# Fitting a nanobody to Protein S100

A glutamine sits on a helix of our target, Protein S100, between a charged glutamate and an oily leucine. Its amide can both donate and accept hydrogen bonds.

Target sequence: MVRVGQGSWYQLKHASAQTVMEAAICTIVTQFKTHAGKDGSSSTLSKDEFQNLVTAQLPNYVKNASDPGAIEQLMGSLDENNDGELNFSEFWQLMGKLASKQGGFGQ

Starting nanobody: QVQLVESGGGLVQAGASLRLSCAASGSIDNDDIEVMGWYRQAPGKQRELVAAIRNDDGTPNYADSVKGRFTISRDRAKNMVYLQMNSLKPEDTAVYYCNFLEFGPHYVELSWGQGTQVTVSS

In silico complex, binder last:
């Protein structure tokens, strides 16, 4: 099936059988894994890794991403266990909040 | 554009109290406010978190250096955040800034106030 290459493995595997929605999910997972893996711990994002991900991939959604205070407050709103790191579930909450606001589904 | 304005700073003696207030000027949807907070910056130091409060349920979070002395609260109807500072120490001397983290329809944005000076003399 798919040879190992971090982002490439995920794209190739999912692209061979994917719908548009499956590809979108695969892309988000790949970005999380790419940024979380830089410190040898691939299951969580540090503050710096999260800042890099947001700056690279969400620059039009997250304003002031270069401001450490903005990243700190944003992480604090997502970090349910207050350990200063984001697991994938916490990061996915950001995606859900953005989608909900963009779609006008909030209260 | 939303502007945040702090008030309540001043010069006080050690052991005194002050209450800071932060008001939003301009149009802001309370449902878009996720977190409100206070940061401070002393001369020659980096800006540091003092306290933050979640807008939905009012859950506070405090820096260790202020726990038990400072209390953050908010008024949802007025989009106001407050910082009650008791038992002030000279090391609390700083410019205090409020901020609001807003999740809007197409953006996430942290807005900062201009700051209010707090000076605690020994």
């Amino acid at each position: 099936m798919v040879r190992v290459g971090q982002g490439s493995w995920y794209q190739l595997k999912h692209a061979s059988a994917q719908t548009v929605m499956e590809a979108a999910i695969c892309t988000i997972v790949t970005q999380f894994k790419t940024h979380a893996g830089k410190d040898g711990s691939s299951s969580t994002l540090s503050k710096d890794e999260f800042q890099n991900l947001v700056t690279a991939q969400l620059p039009n959604y997250v304003k002031n991403a270069s401001d450490p205070g903005a990243i700190e407050q944003l992480m604090g709103s997502l970090d349910e266990n207050n350990d200063g790191e984001l697991n994938f579930s916490e990061f996915w909450q950001l995606m859900g909040k953005l989608a909900s606001k963009q779609g006008g589904f909030g209260q | 554009q939303v502007q945040l304005v702090e008030s309540g700073g001043g010069l006080v003696q050690a052991g005194a109290s002050l209450r800071l207030s932060c008001a939003a000027s301009g149009s802001i949807d309370n449902d878009d406010i996720e977190v409100m907070g206070w940061y401070r910056q002393a001369p020659g130091k980096q800006r540091e978190l003092v306290a933050a409060i979640r807008n939905d349920d009012g859950t506070p979070n405090y820096a260790d250096s202020v726990k038990g002395r400072f209390t953050i609260s908010r008024d949802r109807a007025k989009n106001m955040v407050y910082l009650q500072m008791n038992s002030l120490k000279p090391e609390d001397t700083a410019v205090y800034y409020c901020n609001f983290l807003e999740f809007g329809p197409h953006y996430v944005e942290l807005s900062w106030g201009q700051g209010t000076q707090v000076t605690v003399s020994s």

All structures and binding changes here are computed predictions, unconfirmed by measurement. Numbering runs sequentially along each chain rather than by an antibody scheme. Each variant builds on the best design so far, beginning with a nanobody that has no reliably modelled pose.

## p.Gly37Arg + p.Pro105Trp

Q: Does p.Gly37Arg + p.Pro105Trp improve, impair or maintain binding?

A: It likely impairs predicted binding. Both mutations add bulk, in binding loops CDR1 and CDR3 respectively, but without a dependable pose, contacts cannot explain the result. The starting design stays.

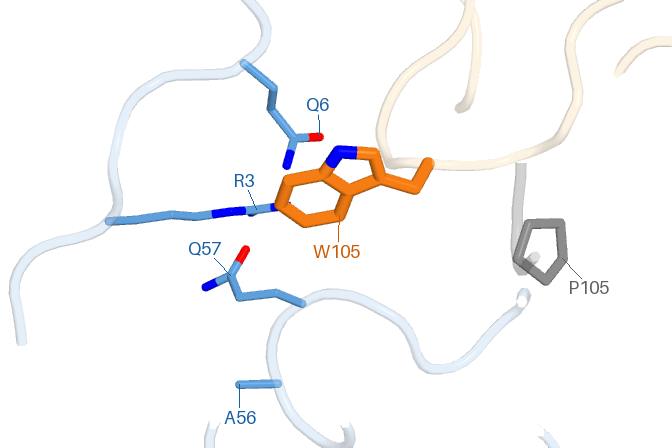
p.Pro105Trp with target Arg3, Gln6, Ala56 and Gln57 in blue, the old side chain gray and the new orange, with the old binder overlaid on the new pose. The close-ups each come from a single predicted structure, whose polar contacts are dashed; only those that persist from model to model count as bonds in the text.

## p.Val35Ser

Q: Would p.Val35Ser tighten or loosen the grip on the target?

A: Loosen it, the prediction says. A small hydroxyl side chain replaces a hydrophobic one in CDR1, but the binder's placement remains too uncertain to suggest a cause. Valine stays.

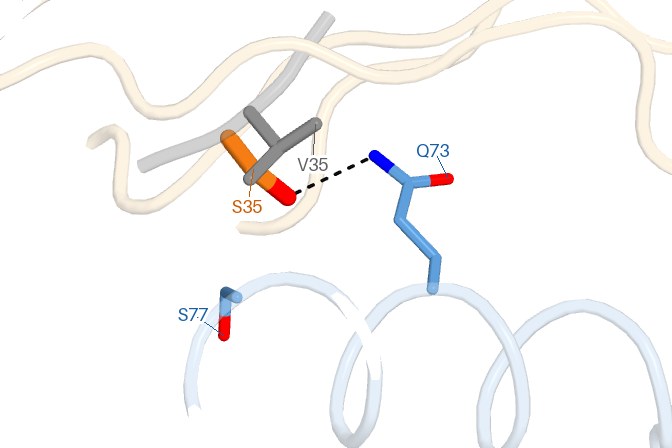
p.Val35Ser with target Gln73 and Ser77.

## p.Gly37Asn

Q: What happens to binding with p.Gly37Asn?

A: Predicted binding weakens. This CDR1 position gains an amide and loses flexibility, with no trustworthy pose to show which matters. Glycine stays.

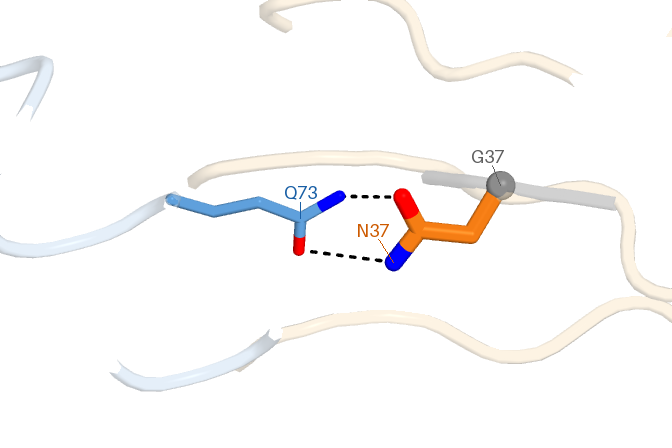
p.Gly37Asn with target Gln73, the old binder overlaid on the new pose.

## p.Leu101Val

Q: Does p.Leu101Val improve, impair or maintain binding?

A: It is expected to impair it. The CDR3 side chain shortens while staying hydrophobic, and its contacts cannot be assigned. Leucine is retained.

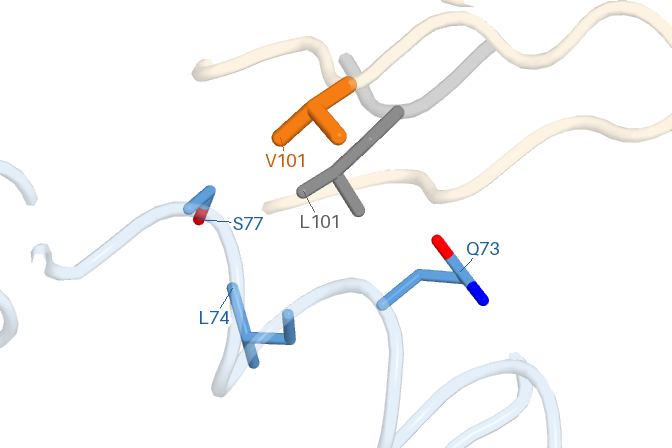
p.Leu101Val with target Gln73, Leu74 and Ser77.

## p.Glu34Asp + p.His106Tyr + p.Leu110Trp

Q: Would p.Glu34Asp + p.His106Tyr + p.Leu110Trp tighten or loosen the grip?

A: Loosen it, as modelled. A shorter CDR1 acid and two larger CDR3 aromatics leave the pose unsettled and the loss unexplained. None is kept.

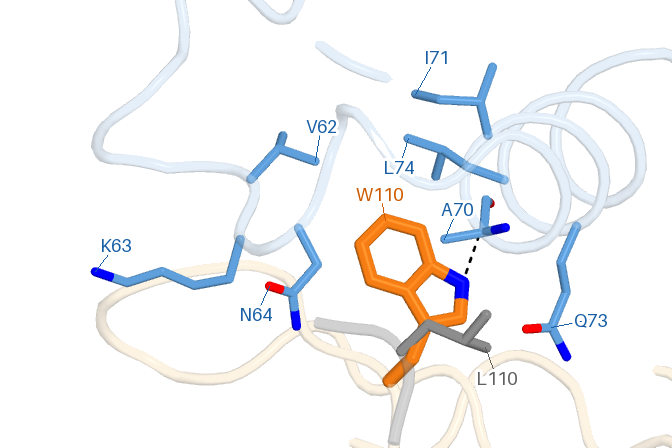
p.Leu110Trp with target Val62, Ala70, Gln73 and Leu74.

## p.Val35Ser + p.Leu110Trp

Q: What happens if we go with p.Val35Ser + p.Leu110Trp?

A: Predicted binding improves, and both mutations carry forward. A credible pose emerges, with binder Ser35 and Trp110 hydrogen-bonding to target Gln73. The tryptophan's broad ring also rests against target Val62, Ala70 and Leu74. Each mutation has appeared in a losing variant, so their value seems to depend on context.

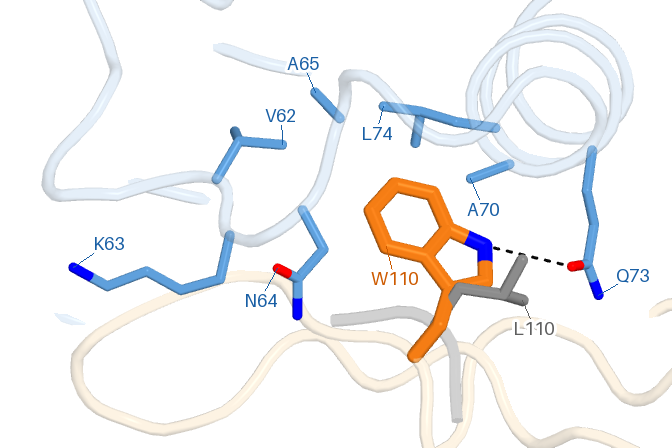
p.Leu110Trp among target Val62, Asn64, Ala70, Gln73 and Leu74.

## p.Asp32Val

Q: Does p.Asp32Val improve, impair or maintain binding?

A: It likely maintains predicted binding. In CDR1, Asp32 forms a salt bridge with target Lys101, which valine only grazes. The bridge appears dispensable, but with no gain, aspartate stays.

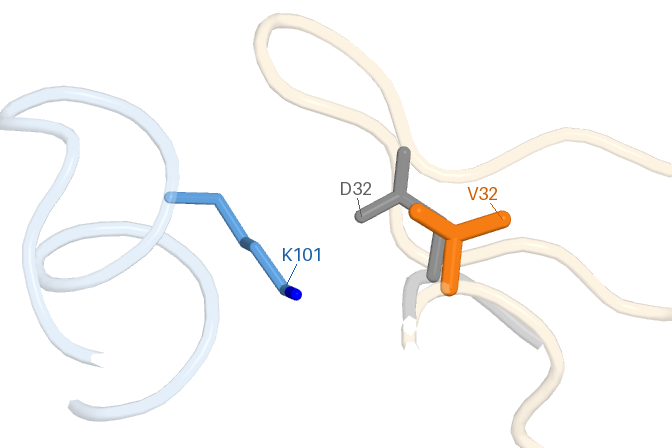
p.Asp32Val with target Lys101.

## p.Tyr107Gly

Q: Would p.Tyr107Gly tighten or loosen the grip?

A: Tighten it greatly, by prediction, making this the best design so far. In CDR3, Tyr107 lies against target Tyr61 and Lys63, whereas glycine just brushes target Tyr61 and Leu98.

Elsewhere, binder Tyr39 and Arg54 gain hydrogen bonds to the target backbone at Ala70 and Gly76 respectively, and binder Leu49 meets target Gly69. Some contacts go, including a backbone hydrogen bond between binder Val108 and target Lys63. Removing the rigid ring may let the whole binder settle better against the helix.

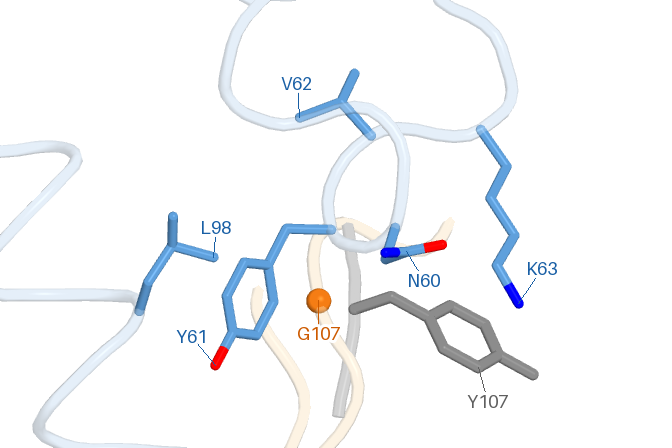
p.Tyr107Gly with target Tyr61, Lys63 and Leu98.

## p.Ser35Gly + p.Ala52Pro + p.Phe103Val

Q: What happens with p.Ser35Gly + p.Ala52Pro + p.Phe103Val?

A: Predicted binding is roughly unchanged, and the variant is set aside. Binder Gly35 loses serine's hydrogen bond to target Gln73, which CDR2 position 52 hardly reaches either way. In CDR3, Val103 keeps phenylalanine's contact with target Lys97 but loses Leu74 and Leu94. New contacts from binder Trp110 to target Ala70 and Leu74 may compensate.

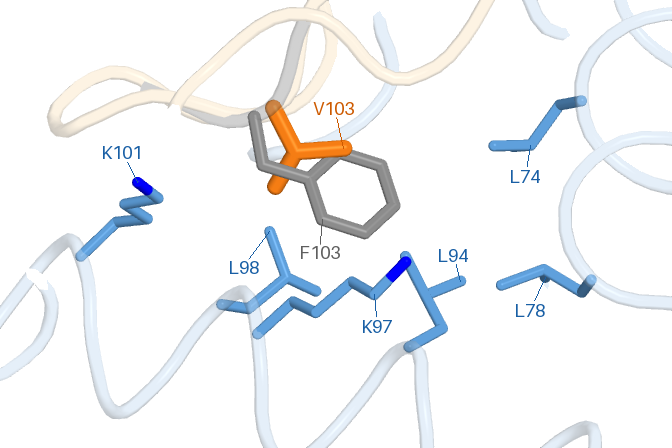
p.Phe103Val with target Leu74, Leu94, Lys97 and Leu98.

## p.Ser35Glu

Q: Does p.Ser35Glu improve, impair or maintain binding?

A: It severely impairs predicted binding, so serine stays. Binder Glu35 leans on target Ser77 instead of hydrogen-bonding to Gln73. Binder Tyr39 loses its bond to target Ala70, and binder Leu49 leaves target Gly69 and Glu72. The longer side chain plausibly pushes the framework off the helix.

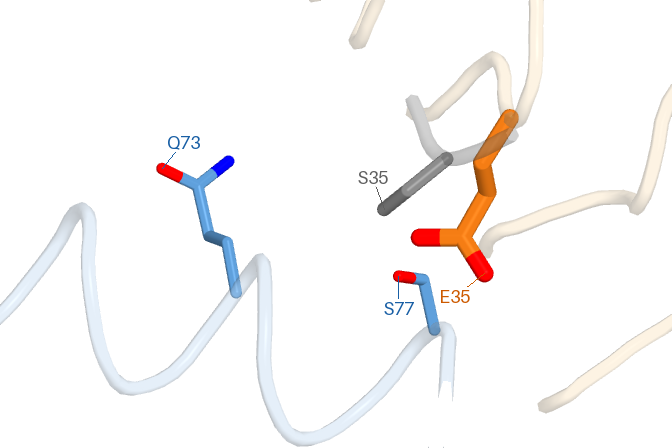
p.Ser35Glu with target Gln73 and Ser77.

## p.Gly104Leu

Q: Would p.Gly104Leu tighten or loosen the grip?

A: Likely neither, as modelled. Both residues at this CDR3 position only skim target Lys101, so leucine probably buries little. Gains around target Ser77 and Lys101 accompany losses at Gly69, Gly76 and Asp79. Glycine stays.

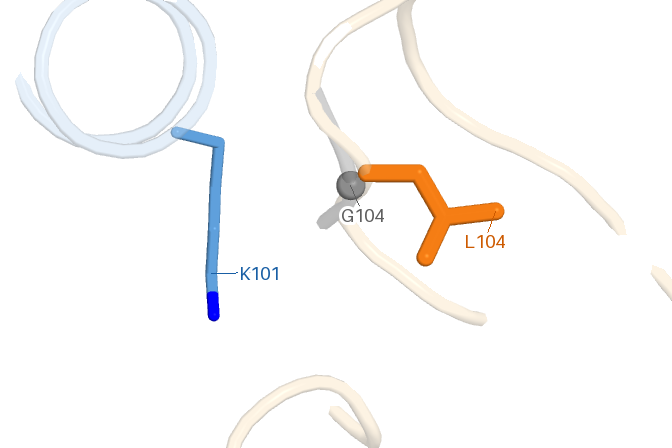
p.Gly104Leu with target Lys101.

## p.Asn99Met + p.Gly107Phe

Q: What happens with p.Asn99Met + p.Gly107Phe?

A: Predicted binding gets much weaker, and the pose becomes unreliable. In CDR3, methionine removes the amide that hydrogen-bonds to target Gln73, while phenylalanine restores a ring at 107. Either could be responsible, and neither is kept.

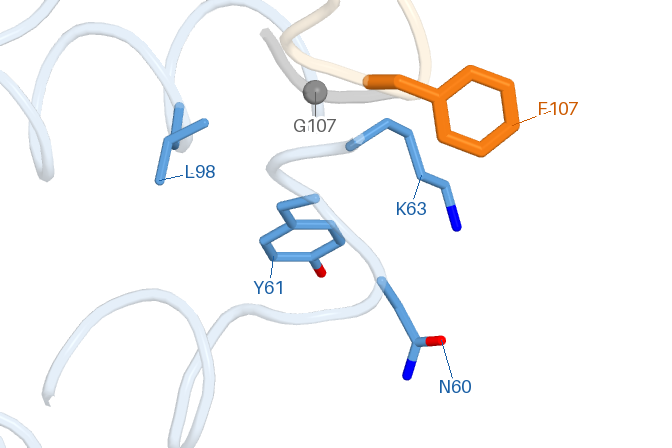
p.Gly107Phe with target Asn60, Tyr61, Lys63 and Leu98.

## p.Asn99Leu

Q: Does p.Asn99Leu improve, impair or maintain binding?

A: It is predicted to impair it sharply, again leaving no dependable pose. Leucine resembles asparagine in size but cannot replace its hydrogen bond to target Gln73, suggesting that polarity matters here. Asparagine stays.

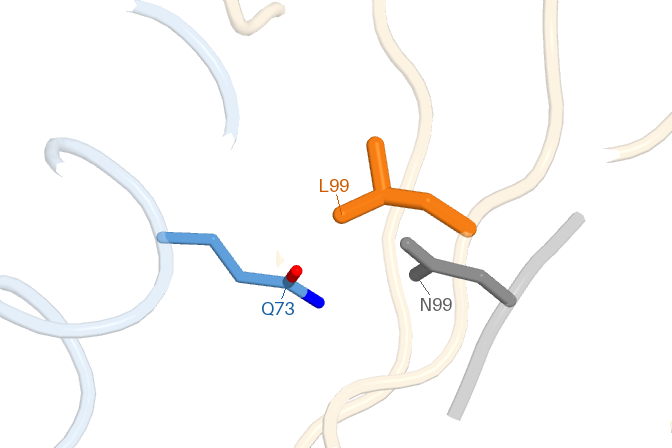
p.Asn99Leu with target Gln73.

## p.Gly37Ala + p.Gly104Phe

Q: Would p.Gly37Ala + p.Gly104Phe tighten or loosen the grip?

A: Neither, by prediction, so both glycines stay. Binder Ala37 sets a methyl against target Gln73, which glycine scarcely reaches, while position 104 still only brushes target Lys101. Binder Glu34 gains a hydrogen bond to target Ser77, perhaps offset by lost packing at target Gly69 and Leu74.

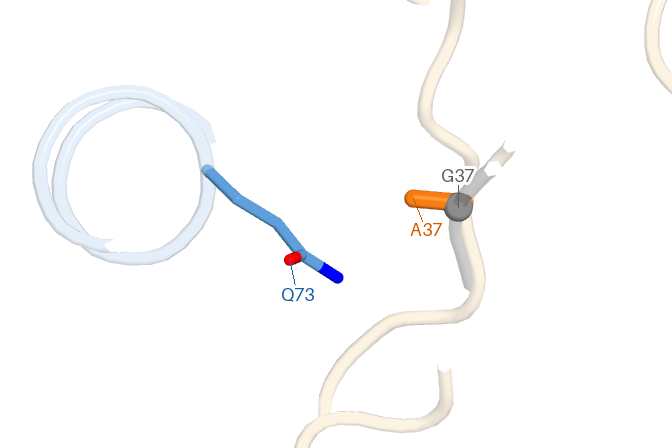
p.Gly37Ala with target Gln73.

## p.Leu101Tyr + p.Phe103Gln + p.Pro105Gln

Q: What happens with p.Leu101Tyr + p.Phe103Gln + p.Pro105Gln?

A: Computed binding falls steeply, and this CDR3 variant is dropped. Binder Tyr101 still meets target Leu74 but trades packing on Gln73 for a hydrogen bond to Ser77. Binder Gln103 keeps target Lys97 but swaps packing on Leu74 and Leu94 for a bond to Leu94's backbone. Binder Gln105 meets target Lys101 more fully than proline does. The polar bonds probably cannot repay the lost hydrophobic cover, though no single mutation can be blamed.

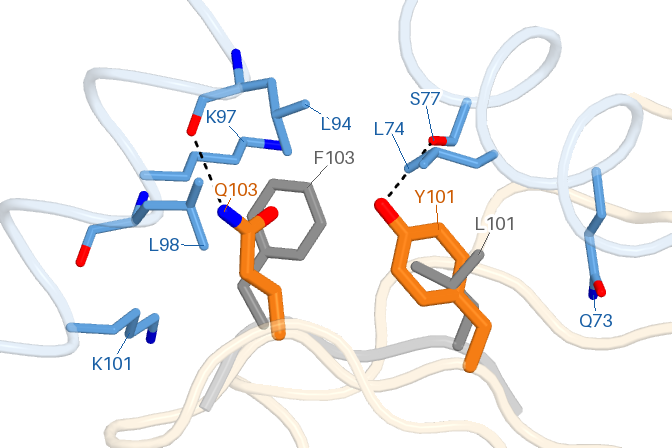
p.Leu101Tyr + p.Phe103Gln with target Gln73, Leu74, Ser77, Leu94 and Lys97.

## p.Asn61Arg + p.Gly107Glu

Q: Does p.Asn61Arg + p.Gly107Glu improve, impair or maintain binding?

A: It likely maintains predicted binding and is not adopted. Both original residues make little contact. In CDR2, Arg61 now forms salt bridges with target Glu72 and Asp79 and a hydrogen bond to Asn82, while binder Glu107 pairs with target Lys63 and touches Tyr61. The cost of stripping water from these charges may cancel their attraction.

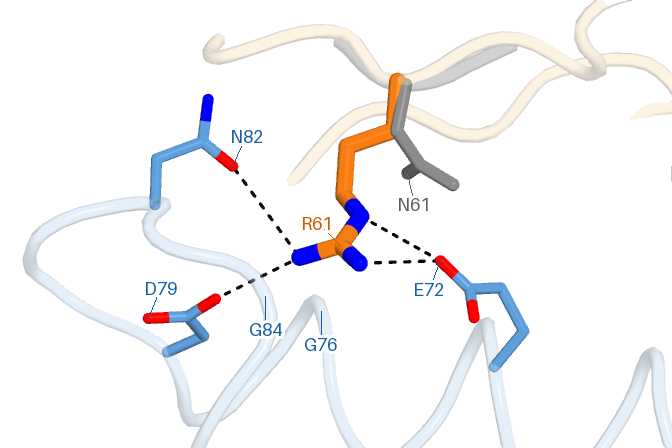
p.Asn61Arg with target Glu72, Gly76, Asp79 and Asn82.

## p.Ser35Gln

Q: Would p.Ser35Gln tighten or loosen the grip?

A: Loosen it greatly, as computed, so serine stays. Like glutamate, binder Gln35 gives up the bond to target Gln73 and rests on Ser77, while binder Tyr39 and Leu49 lose helix contacts. Since glutamine is neutral, length looks a likelier problem than charge.

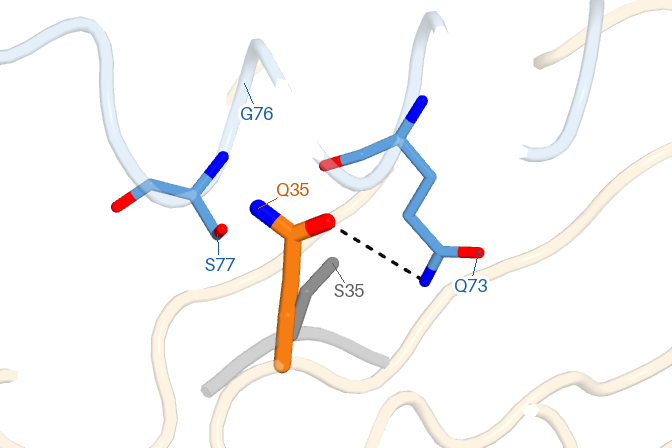
p.Ser35Gln with target Gln73, Gly76 and Ser77.

## p.Glu34Asp + p.Thr59Arg + p.Gly104Leu

Q: What happens with p.Glu34Asp + p.Thr59Arg + p.Gly104Leu?

A: Predicted binding improves, and all three carry forward. Binder Asp34 preserves glutamate's salt bridge with target Lys97 and adds a hydrogen bond to Ser77. In CDR2, Thr59 hardly reaches target Asn82, but the longer arginine hydrogen-bonds to the target backbone at Asp79 and Glu80. Binder Arg54 shifts from target Gly76 and Asp79 to Ser77 and a salt bridge with Glu80.

Binder Leu104 only grazes target Lys101 and makes little difference alone. That points toward the other two mutations, though neither is isolated.

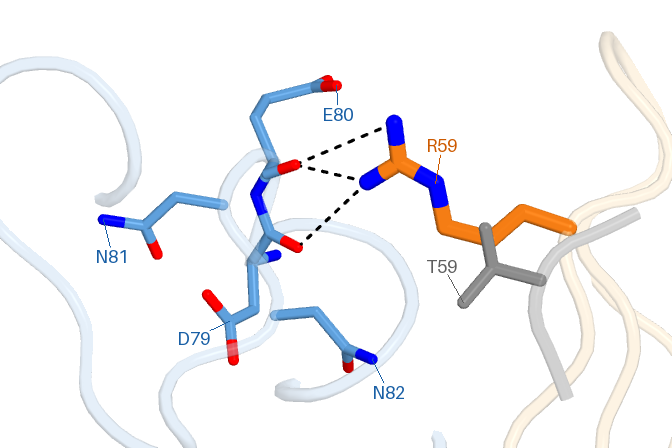
p.Thr59Arg with target Asp79, Glu80, Asn81 and Asn82.

## p.Asp32Asn + p.Met36Ser

Q: Does p.Asp32Asn + p.Met36Ser improve, impair or maintain binding?

A: It is expected to maintain it and is not kept. In CDR1, Asn32 turns the salt bridge with target Lys101 into a hydrogen bond, again suggesting that the charge is optional. Binder position 36 stays at the fringe of target Gln73.

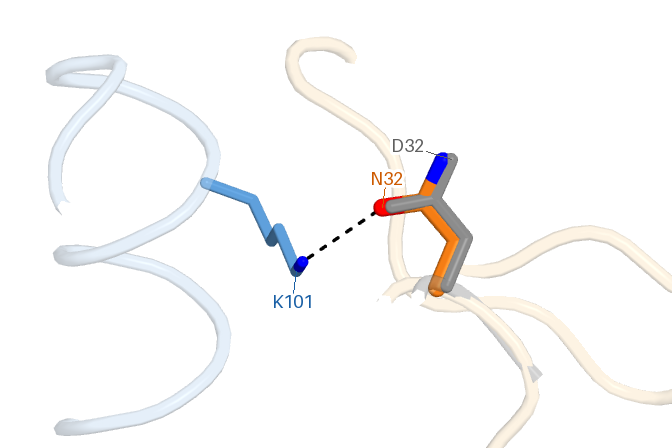
p.Asp32Asn with target Lys101.

## What this target wants

The best design overall carries p.Glu34Asp + p.Val35Ser + p.Thr59Arg + p.Gly104Leu + p.Tyr107Gly + p.Leu110Trp. It has a confidently modelled interface and is predicted to bind far better than the start.

Final sequence: QVQLVESGGGLVQAGASLRLSCAASGSIDNDDIDSMGWYRQAPGKQRELVAAIRNDDGRPNYADSVKGRFTISRDRAKNMVYLQMNSLKPEDTAVYYCNFLEFLPHGVEWSWGQGTQVTVSS

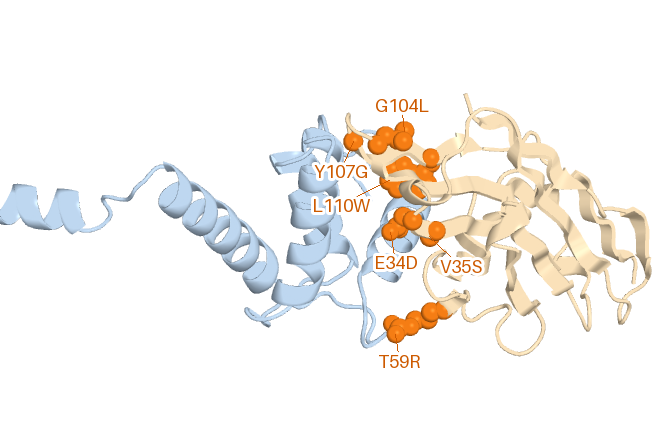
The final complex, with the target pale blue, the binder pale orange and side chains that differ from the start as orange spheres.

The predictions favor surrounding target Gln73 with hydrogen-bond partners: binder Ser35, Tyr39, Asn99 and Trp110. They also favor hydrophobic cover for target Leu74 from binder Leu101, Phe103 and Trp110, with the phenylalanine extending to target Leu94 and Leu98. At the rim, the favored design pairs a short acid at binder 34 with target Lys97 and Ser77, and arginines at binder 54 and 59 with the target's acidic loop around Glu80.

In this pose, the predictions favor keeping binder position 35 small and 99 polar, and avoiding an aromatic ring at 107 or polar replacements at 101, 103 and 105 together. Binder positions 32 and 104 tolerate varied side chains, and extra salt bridges need not improve predicted binding.